Researcher: A glutamate on one of the target's strands sits against neighbouring arginines of our starting design. The target is a GNAT acetyltransferase domain-containing protein from Gammaproteobacteria, and the design is a 70-residue minibinder.

Target: MEFQQYTSEHRTKCVEVFDSNIGKYFDLSEREEFIAFLDSLNESGDYYVYVKDNRVLACGGIGVNSTVASLDWGVVHRDLHGQGLGTNLTDFRLVRLKANSAIDVVKIETSQHTEGFYKKRGFMTTKVVKNGFGEGIDCVSMEYRVAL

Starting binder: SEEVDEFIRENLEEIEEDARSLEGVAREALRKAEDEGEPPSQEEINRMMYLARFIQRRIFMIVRALARNQ

Backbone model:
Amino acid sequence: MEFQQYTSEHRTKCVEVFDSNIGKYFDLSEREEFIAFLDSLNESGDYYVYVKDNRVLACGGIGVNSTVASLDWGVVHRDLHGQGLGTNLTDFRLVRLKANSAIDVVKIETSQHTEGFYKKRGFMTTKVVKNGFGEGIDCVSMEYRVAL
Amino acid sequence: SEEVDEFIRENLEEIEEDARSLEGVAREALRKAEDEGEPPSQEEINRMMYLARFIQRRIFMIVRALARNQ
Repeated sequence: MEFQQYTSEHRTKCVEVFDSNIGKYFDLSEREEFIAFLDSLNESGDYYVYVKDNRVLACGGIGVNSTVASLDWGVVHRDLHGQGLGTNLTDFRLVRLKANSAIDVVKIETSQHTEGFYKKRGFMTTKVVKNGFGEGIDCVSMEYRVAL
Repeated sequence: SEEVDEFIRENLEEIEEDARSLEGVAREALRKAEDEGEPPSQEEINRMMYLARFIQRRIFMIVRALARNQ
């Protein structure tokens, strides 16, 4: 499985992947934020896509602010959940972050529906805000401490 | 509610912290321009863009929280 760097040519296809997750995994109100995020990316941005048969199947990125990193907008097409794409996307991003010796912690905000996935990967829940992303979608804050 | 108020406060605190970091990067870039005639580096630009995105995310979180309490 090979991830390639996002370019503006992928914009519409990434929005389609996001849209397939609205309801259970993302609230509709987050759509505007995701589009603004994509439009803020420059040519050297750290956002990646997995393309197969001219479709984007998964996308996600990383962010770095000093010693703190984030996993940004990781999305797998709803029809392809449970096939290891989410694991591969997360592993790809964590490998890149672990190669950066300046990073002490990876922070994420995810839903209650994906909390278990990140727990299995070594993330620890630090806070839960019920309905934080919208009705029925909690904002679950989690951290992964980079071992040095 | 108290939970929503605390959520908003915490997001505002993160905005403040990121804004302080953004100011620091911008001040150094400005000093280099004034003293050395150097444009901002790509790394400085990238850092400022990341901080701007984090601030924007916190603002979106606040807006969504306020909309739910109307």

Modeller: That glutamate is target E109, salt-bridged to R57 and R58 on the binder's second helix. The first helix reaches target K127 and V129. Every structure and outcome here is computed, not measured.

Researcher: Each mutant is built on the best design so far and compared with it. Would dropping R53T/R58E/R68S mean missing a better binder?

Modeller: No, predicted binding is about the same, so we keep the starting design. The pose shifts: T53 lies against target A36 and F37, and loop residue S68 hydrogen-bonds to the target E135 backbone. Binder positions 57 and 58 lose their bridges to E109, but binder Y50 gains a hydrogen bond to target D72. Gains may offset losses.

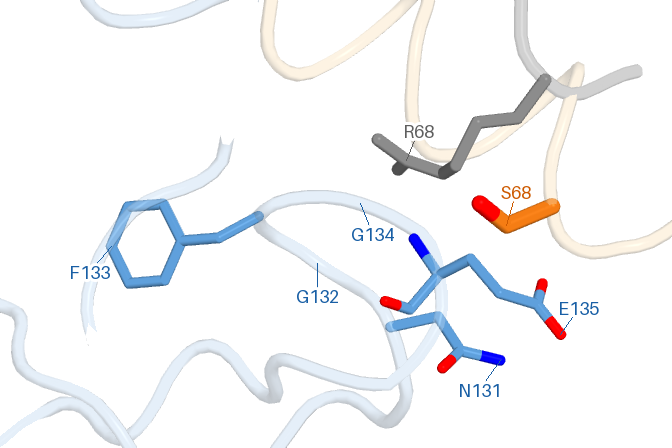
R68S near target N131 and E135, with the old side chain gray, the new one orange and target residues blue. In every panel, a dashed line is a polar contact in that particular model; some don't hold up in repeat predictions, and the text doesn't count them.

Researcher: Estimate whether F7Q/E10I/L51N improves, impairs or maintains binding.

Modeller: It likely improves it, and all three swaps carry forward. On the first helix, Q7 still touches target V129 and adds a hydrogen bond to the G132 backbone, which phenylalanine's side chain cannot make. I10 gives up the bridge to target K127, but binder E14 takes it over. N51 only grazes target N65. No swap can be credited alone.

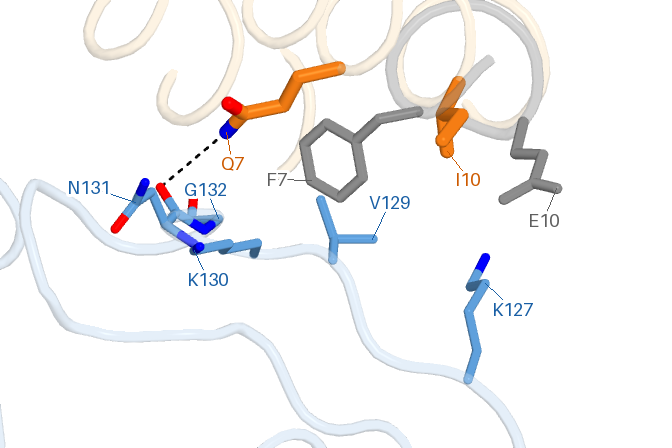
F7Q and E10I near target K127, V129 and G132.

Researcher: If Q7F/I10D were made, would it lose grip on the target?

Modeller: Yes, its predicted grip loosens. D10 bridges to target K127 while binder E14 stops doing so. F7 rests on target V129 and G132 without the backbone hydrogen bond, and binder E3 lets go of target N131. The previous polar arrangement seems to suit this edge better.

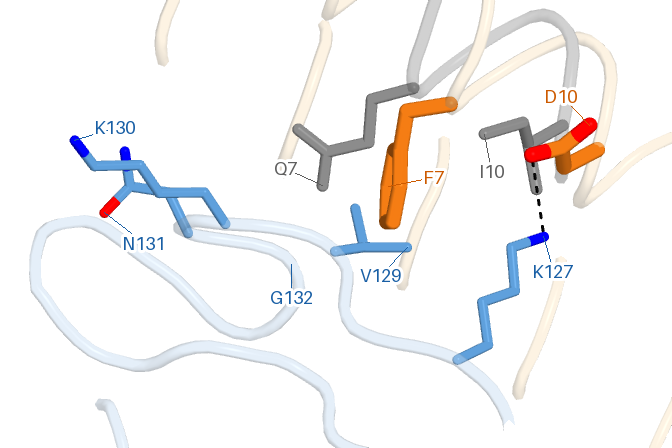
Q7F and I10D near target K127, V129 and G132.

Researcher: My colleague thinks I45R binds more poorly than the best design so far. Is that true?

Modeller: No, it is predicted to bind more strongly, and we keep it. Neither side chain at this second-helix position holds a lasting target contact. Binder Q7 gains a hydrogen bond to the target K130 backbone, and binder R53 to target S40, but the contacts don't explain why.

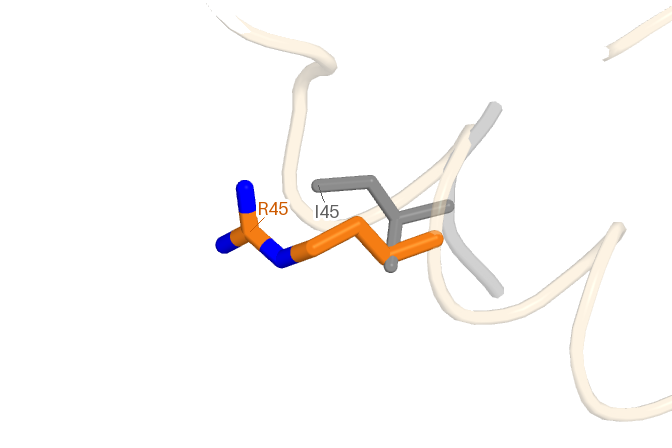
I45R, with no target residue close enough to draw.

Researcher: Is R57D likely to be harmful to binding?

Modeller: Yes, the predicted harm is large, and no reliable bound arrangement emerges. R57 bridges target E33 and E109. Aspartate is shorter and negative, so it probably replaces attraction with repulsion.

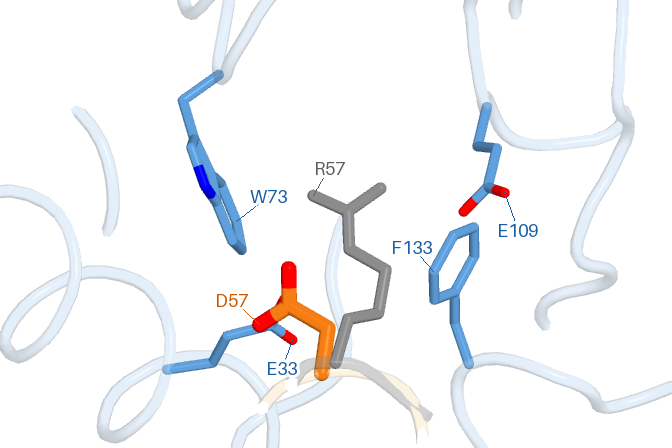
R57D laid onto the earlier design's pose, near target E33, W73 and E109.

Researcher: Does E3R/I10R/R53F favour binding or disfavour it?

Modeller: The prediction strongly disfavours it, and cannot place the binder with confidence. Beforehand, E3 hydrogen-bonds to target N131, I10 touches V129, and R53 contacts F37 and S40. New arginines near the target's lysines could be repelled, and phenylalanine cannot replace R53's hydrogen bonding, but I can't separate those effects.

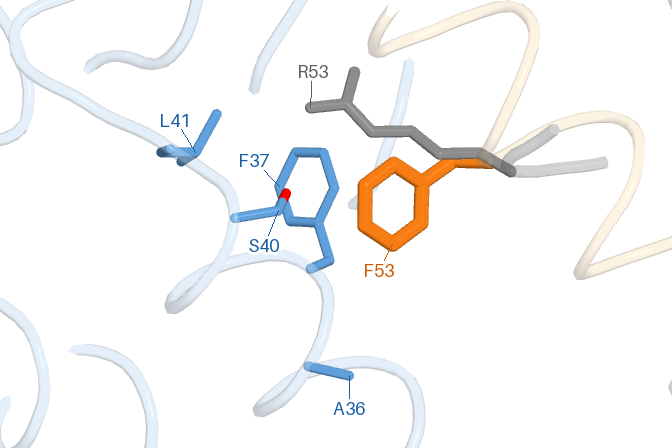
R53F near target A36, F37 and S40.

Researcher: I'm tempted to drop F60A/R68L. Would I miss a better binder?

Modeller: No, drop it; predicted binding declines sharply. F60 lies across target E32 and E33, which little alanine no longer holds. L68 loses the hydrogen bond to the target N131 backbone and only brushes E135. I suspect the missing ring, though neither swap is isolated.

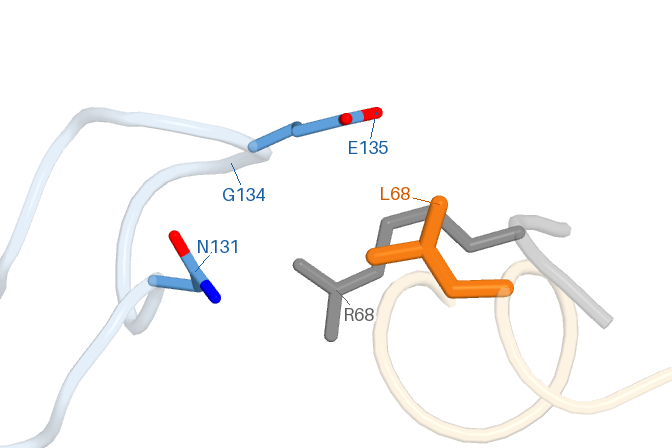
R68L near target N131, G134 and E135.

Researcher: What is your estimate for R47H/R57H?

Modeller: It likely impairs binding. H47, on the second helix, loses the hydrogen bond to target N65. H57 still reaches target E33 and E109, but through hydrogen bonds instead of salt bridges. Histidine is mostly neutral, so it may suit those acids less well.

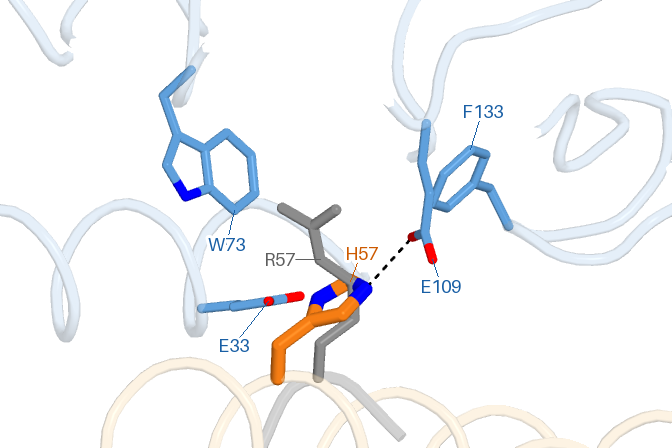
R57H near target E33, W73 and E109.

Researcher: Would E14K/R58N lose grip?

Modeller: Yes, the modelled grip loosens. K14 bridges to target E109, abandoning K127, while N58 loses the arginine's bridge to E109. Supplying that positive charge from the other helix apparently doesn't repay the losses.

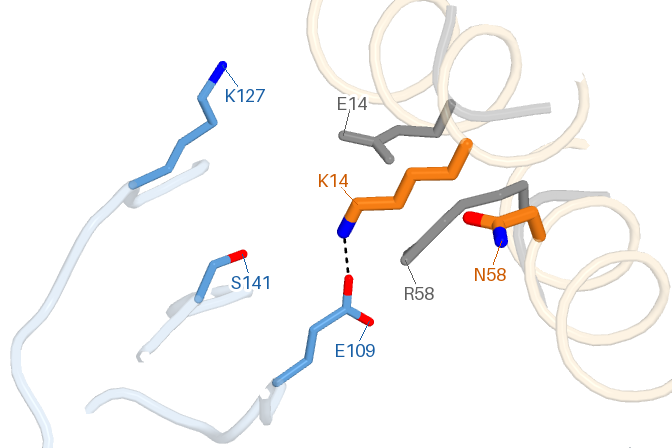
E14K and R58N near target E109 and K127.

Researcher: My colleague expects R53K/F60S to bind more poorly. Do you agree?

Modeller: Yes, far more poorly by prediction, with no dependable placement. Lysine keeps R53's charge but not the flat, hydrogen-bonding tip available to target F37 and S40. Serine removes the ring covering target E32 and E33. Either could matter.

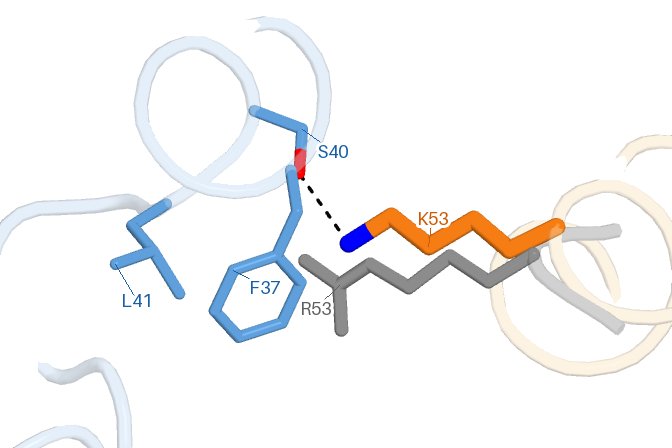
R53K near target F37, S40 and L41.

Researcher: Is D18Y/S21E likely to be harmful?

Modeller: No, likely beneficial, and both first-helix swaps carry forward. D18 has no stable contact, whereas Y18 grazes target E109. E21, like the serine, just brushes target N65. Binder N51 now hydrogen-bonds to N65 and binder F54 settles against E109. Removing an acid near E109 may help, although binder E14 now sits close to that like charge.

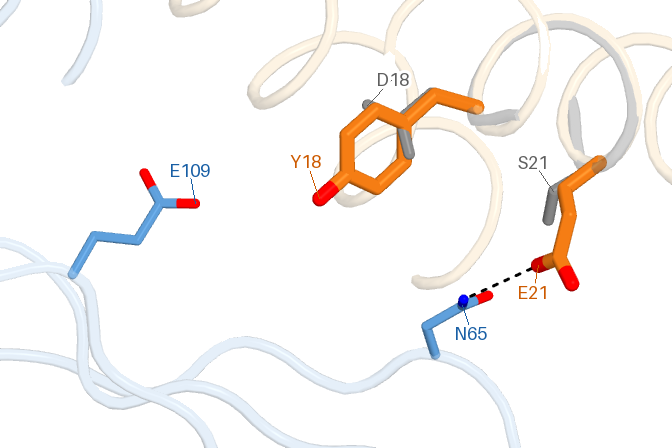
D18Y and S21E near target N65 and E109.

Researcher: Does R68Y favour binding or disfavour it?

Modeller: Neither, the prediction suggests, so we keep arginine. Tyrosine gives up the hydrogen bond to the target N131 backbone and only skims E135. That bond seems dispensable.

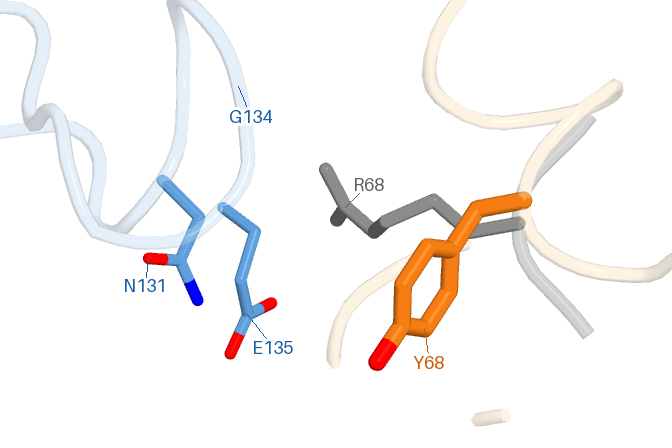
R68Y near target N131, G134 and E135.

Researcher: Would dropping R53K/R58A/R64K cost us a better binder?

Modeller: No, predicted binding falls steeply. K53 trades the hydrogen bond to target S40 for a bridge to D72, and A58 loses E109. On the same helix, R64 hydrogen-bonds to target S29 and the G132 and F133 backbones, whereas K64 keeps only the F133 bond. Lysine has fewer hydrogen-bond donors, which may contribute.

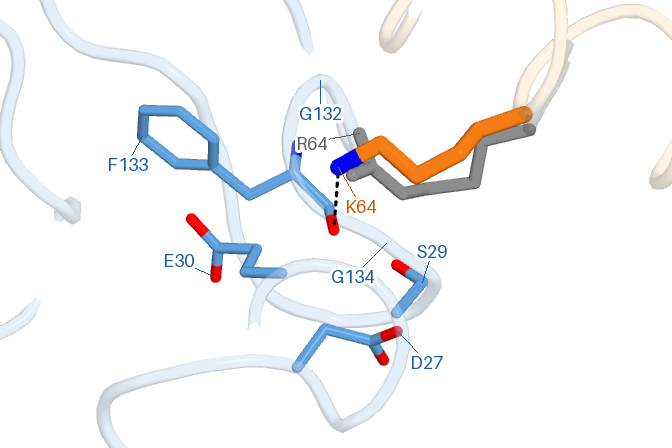
R64K near target S29, G132 and F133.

Researcher: Estimate the effect of Q42K.

Modeller: It likely maintains binding, and we don't adopt it. Q42, on the second helix, has no regular partner, and lysine scarcely reaches target S44. The position looks peripheral.

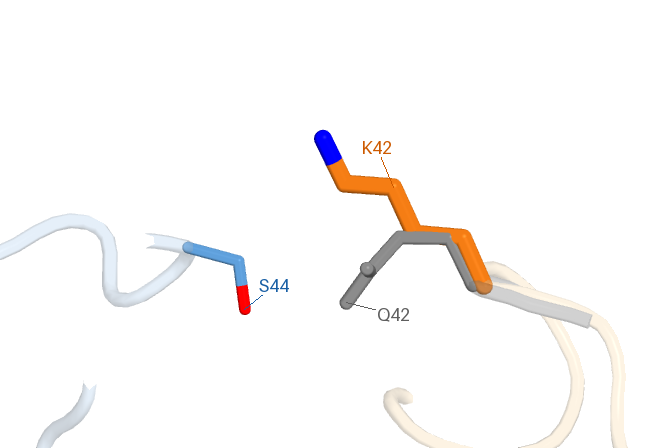
Q42K near target S44.

Researcher: If Y50L were made, would its grip loosen?

Modeller: Yes, greatly, according to the prediction. Y50 lies along target strand residues G63, V64, N65 and S70. Leucine loses S70, and binder F54, a helical turn away, loses S70 and E109. Tyrosine's long, flat side chain probably fills this surface and supports its neighbour.

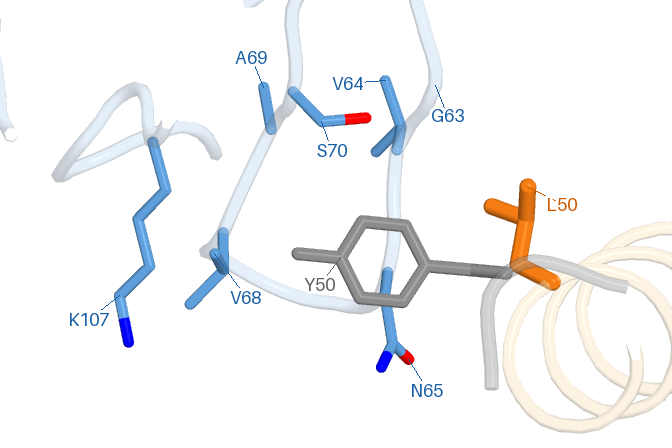
Y50L near target G63, V64, N65 and S70.

Researcher: Is my colleague right that R53N/R68Y binds more poorly?

Modeller: Yes, predicted binding is much weaker. The shorter N53 hardly reaches target F37 and S40, while Y68 swaps the N131 hydrogen bond for contact with target G134. Since R68Y alone is about neutral, R53N is the likely cause in this design.

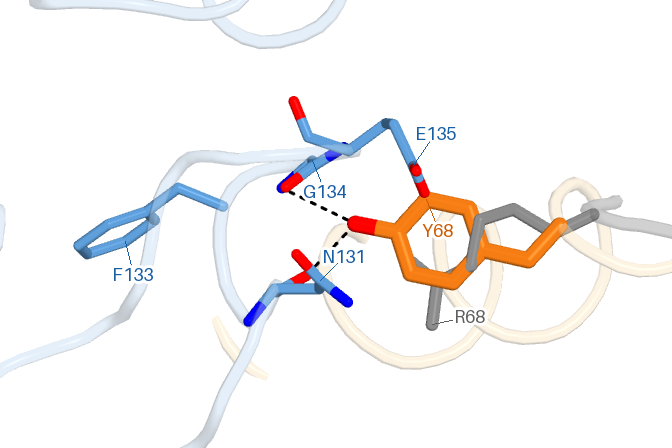
R68Y near target N131, G134 and E135.

Researcher: Is Q42K/Q56M/R68Y likely to be harmful?

Modeller: No, likely neutral, so the best design so far stands. On the second helix, M56 rests on target A36, which glutamine only grazes. K42 finds no steady partner, and Y68 again loses target N131. The extra hydrophobic contact brings no evident gain.

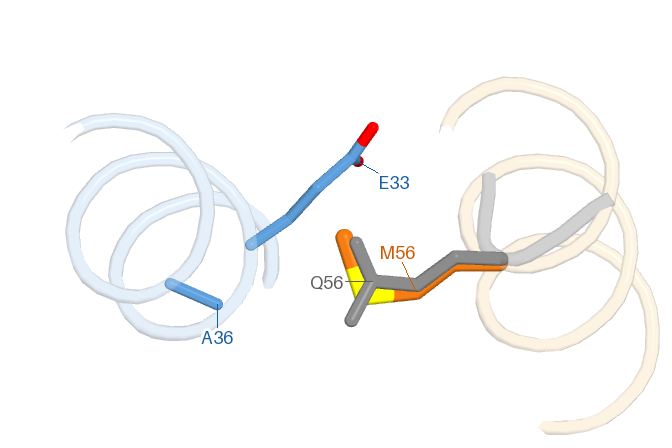
Q56M near target E33 and A36.

Researcher: Does F54V/R64M favour binding or disfavour it?

Modeller: The prediction heavily disfavours it, leaving the binder's placement uncertain. Valine is probably too small to span target S70 and E109 as F54 does. Methionine cannot donate R64's hydrogen bonds to target S29, G132 and F133. Their shares of the loss are unknown.

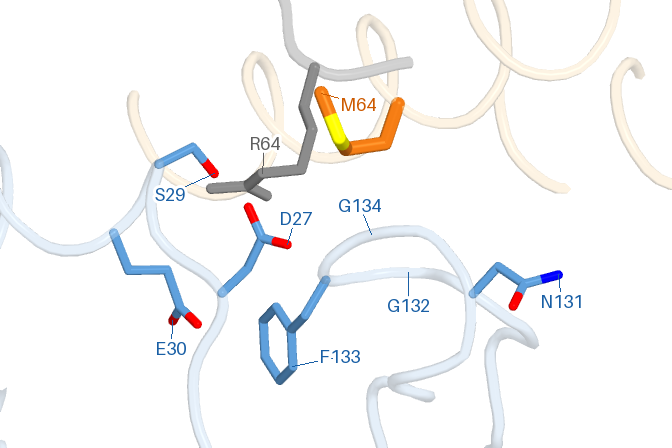
R64M near target S29, G132 and F133.

Researcher: Which design comes out best overall?

Modeller: The one carrying F7Q/E10I/D18Y/S21E/I45R/L51N. It is predicted to bind far better than the start, with a confidently modelled interface.

Final binder: SEEVDEQIRINLEEIEEYARELEGVAREALRKAEDEGEPPSQEERNRMMYNARFIQRRIFMIVRALARNQ

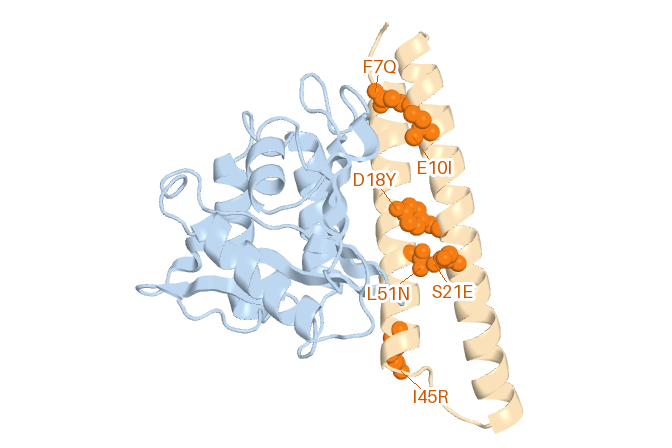
The final complex, with the target pale blue, the binder pale orange and side chains that differ from the start as orange spheres.

Researcher: So what does this target want from a binder?

Modeller: The predictions favour a second helix of arginines and aromatic rings. Single swaps support binder R57 between target E33 and E109, and binder Y50 along the target strands. R53 against target F37 and S40 also looks important in this pose, although threonine is tolerated in an early mutant that sits differently.

Combined swaps suggest, less firmly, keeping binder F54 and F60 for packing, R58 for target E109, and R64 for the target's G132 and F133 backbone. On the first helix, the predictions favour polar Q7 and hydrophobic I10 by target V129, with acidic E14 facing target K127. Binder positions 42 and 68 tolerate some change. Avoid an acid at 57, smaller side chains in place of the interface rings, and assuming that lysine can stand in for arginine.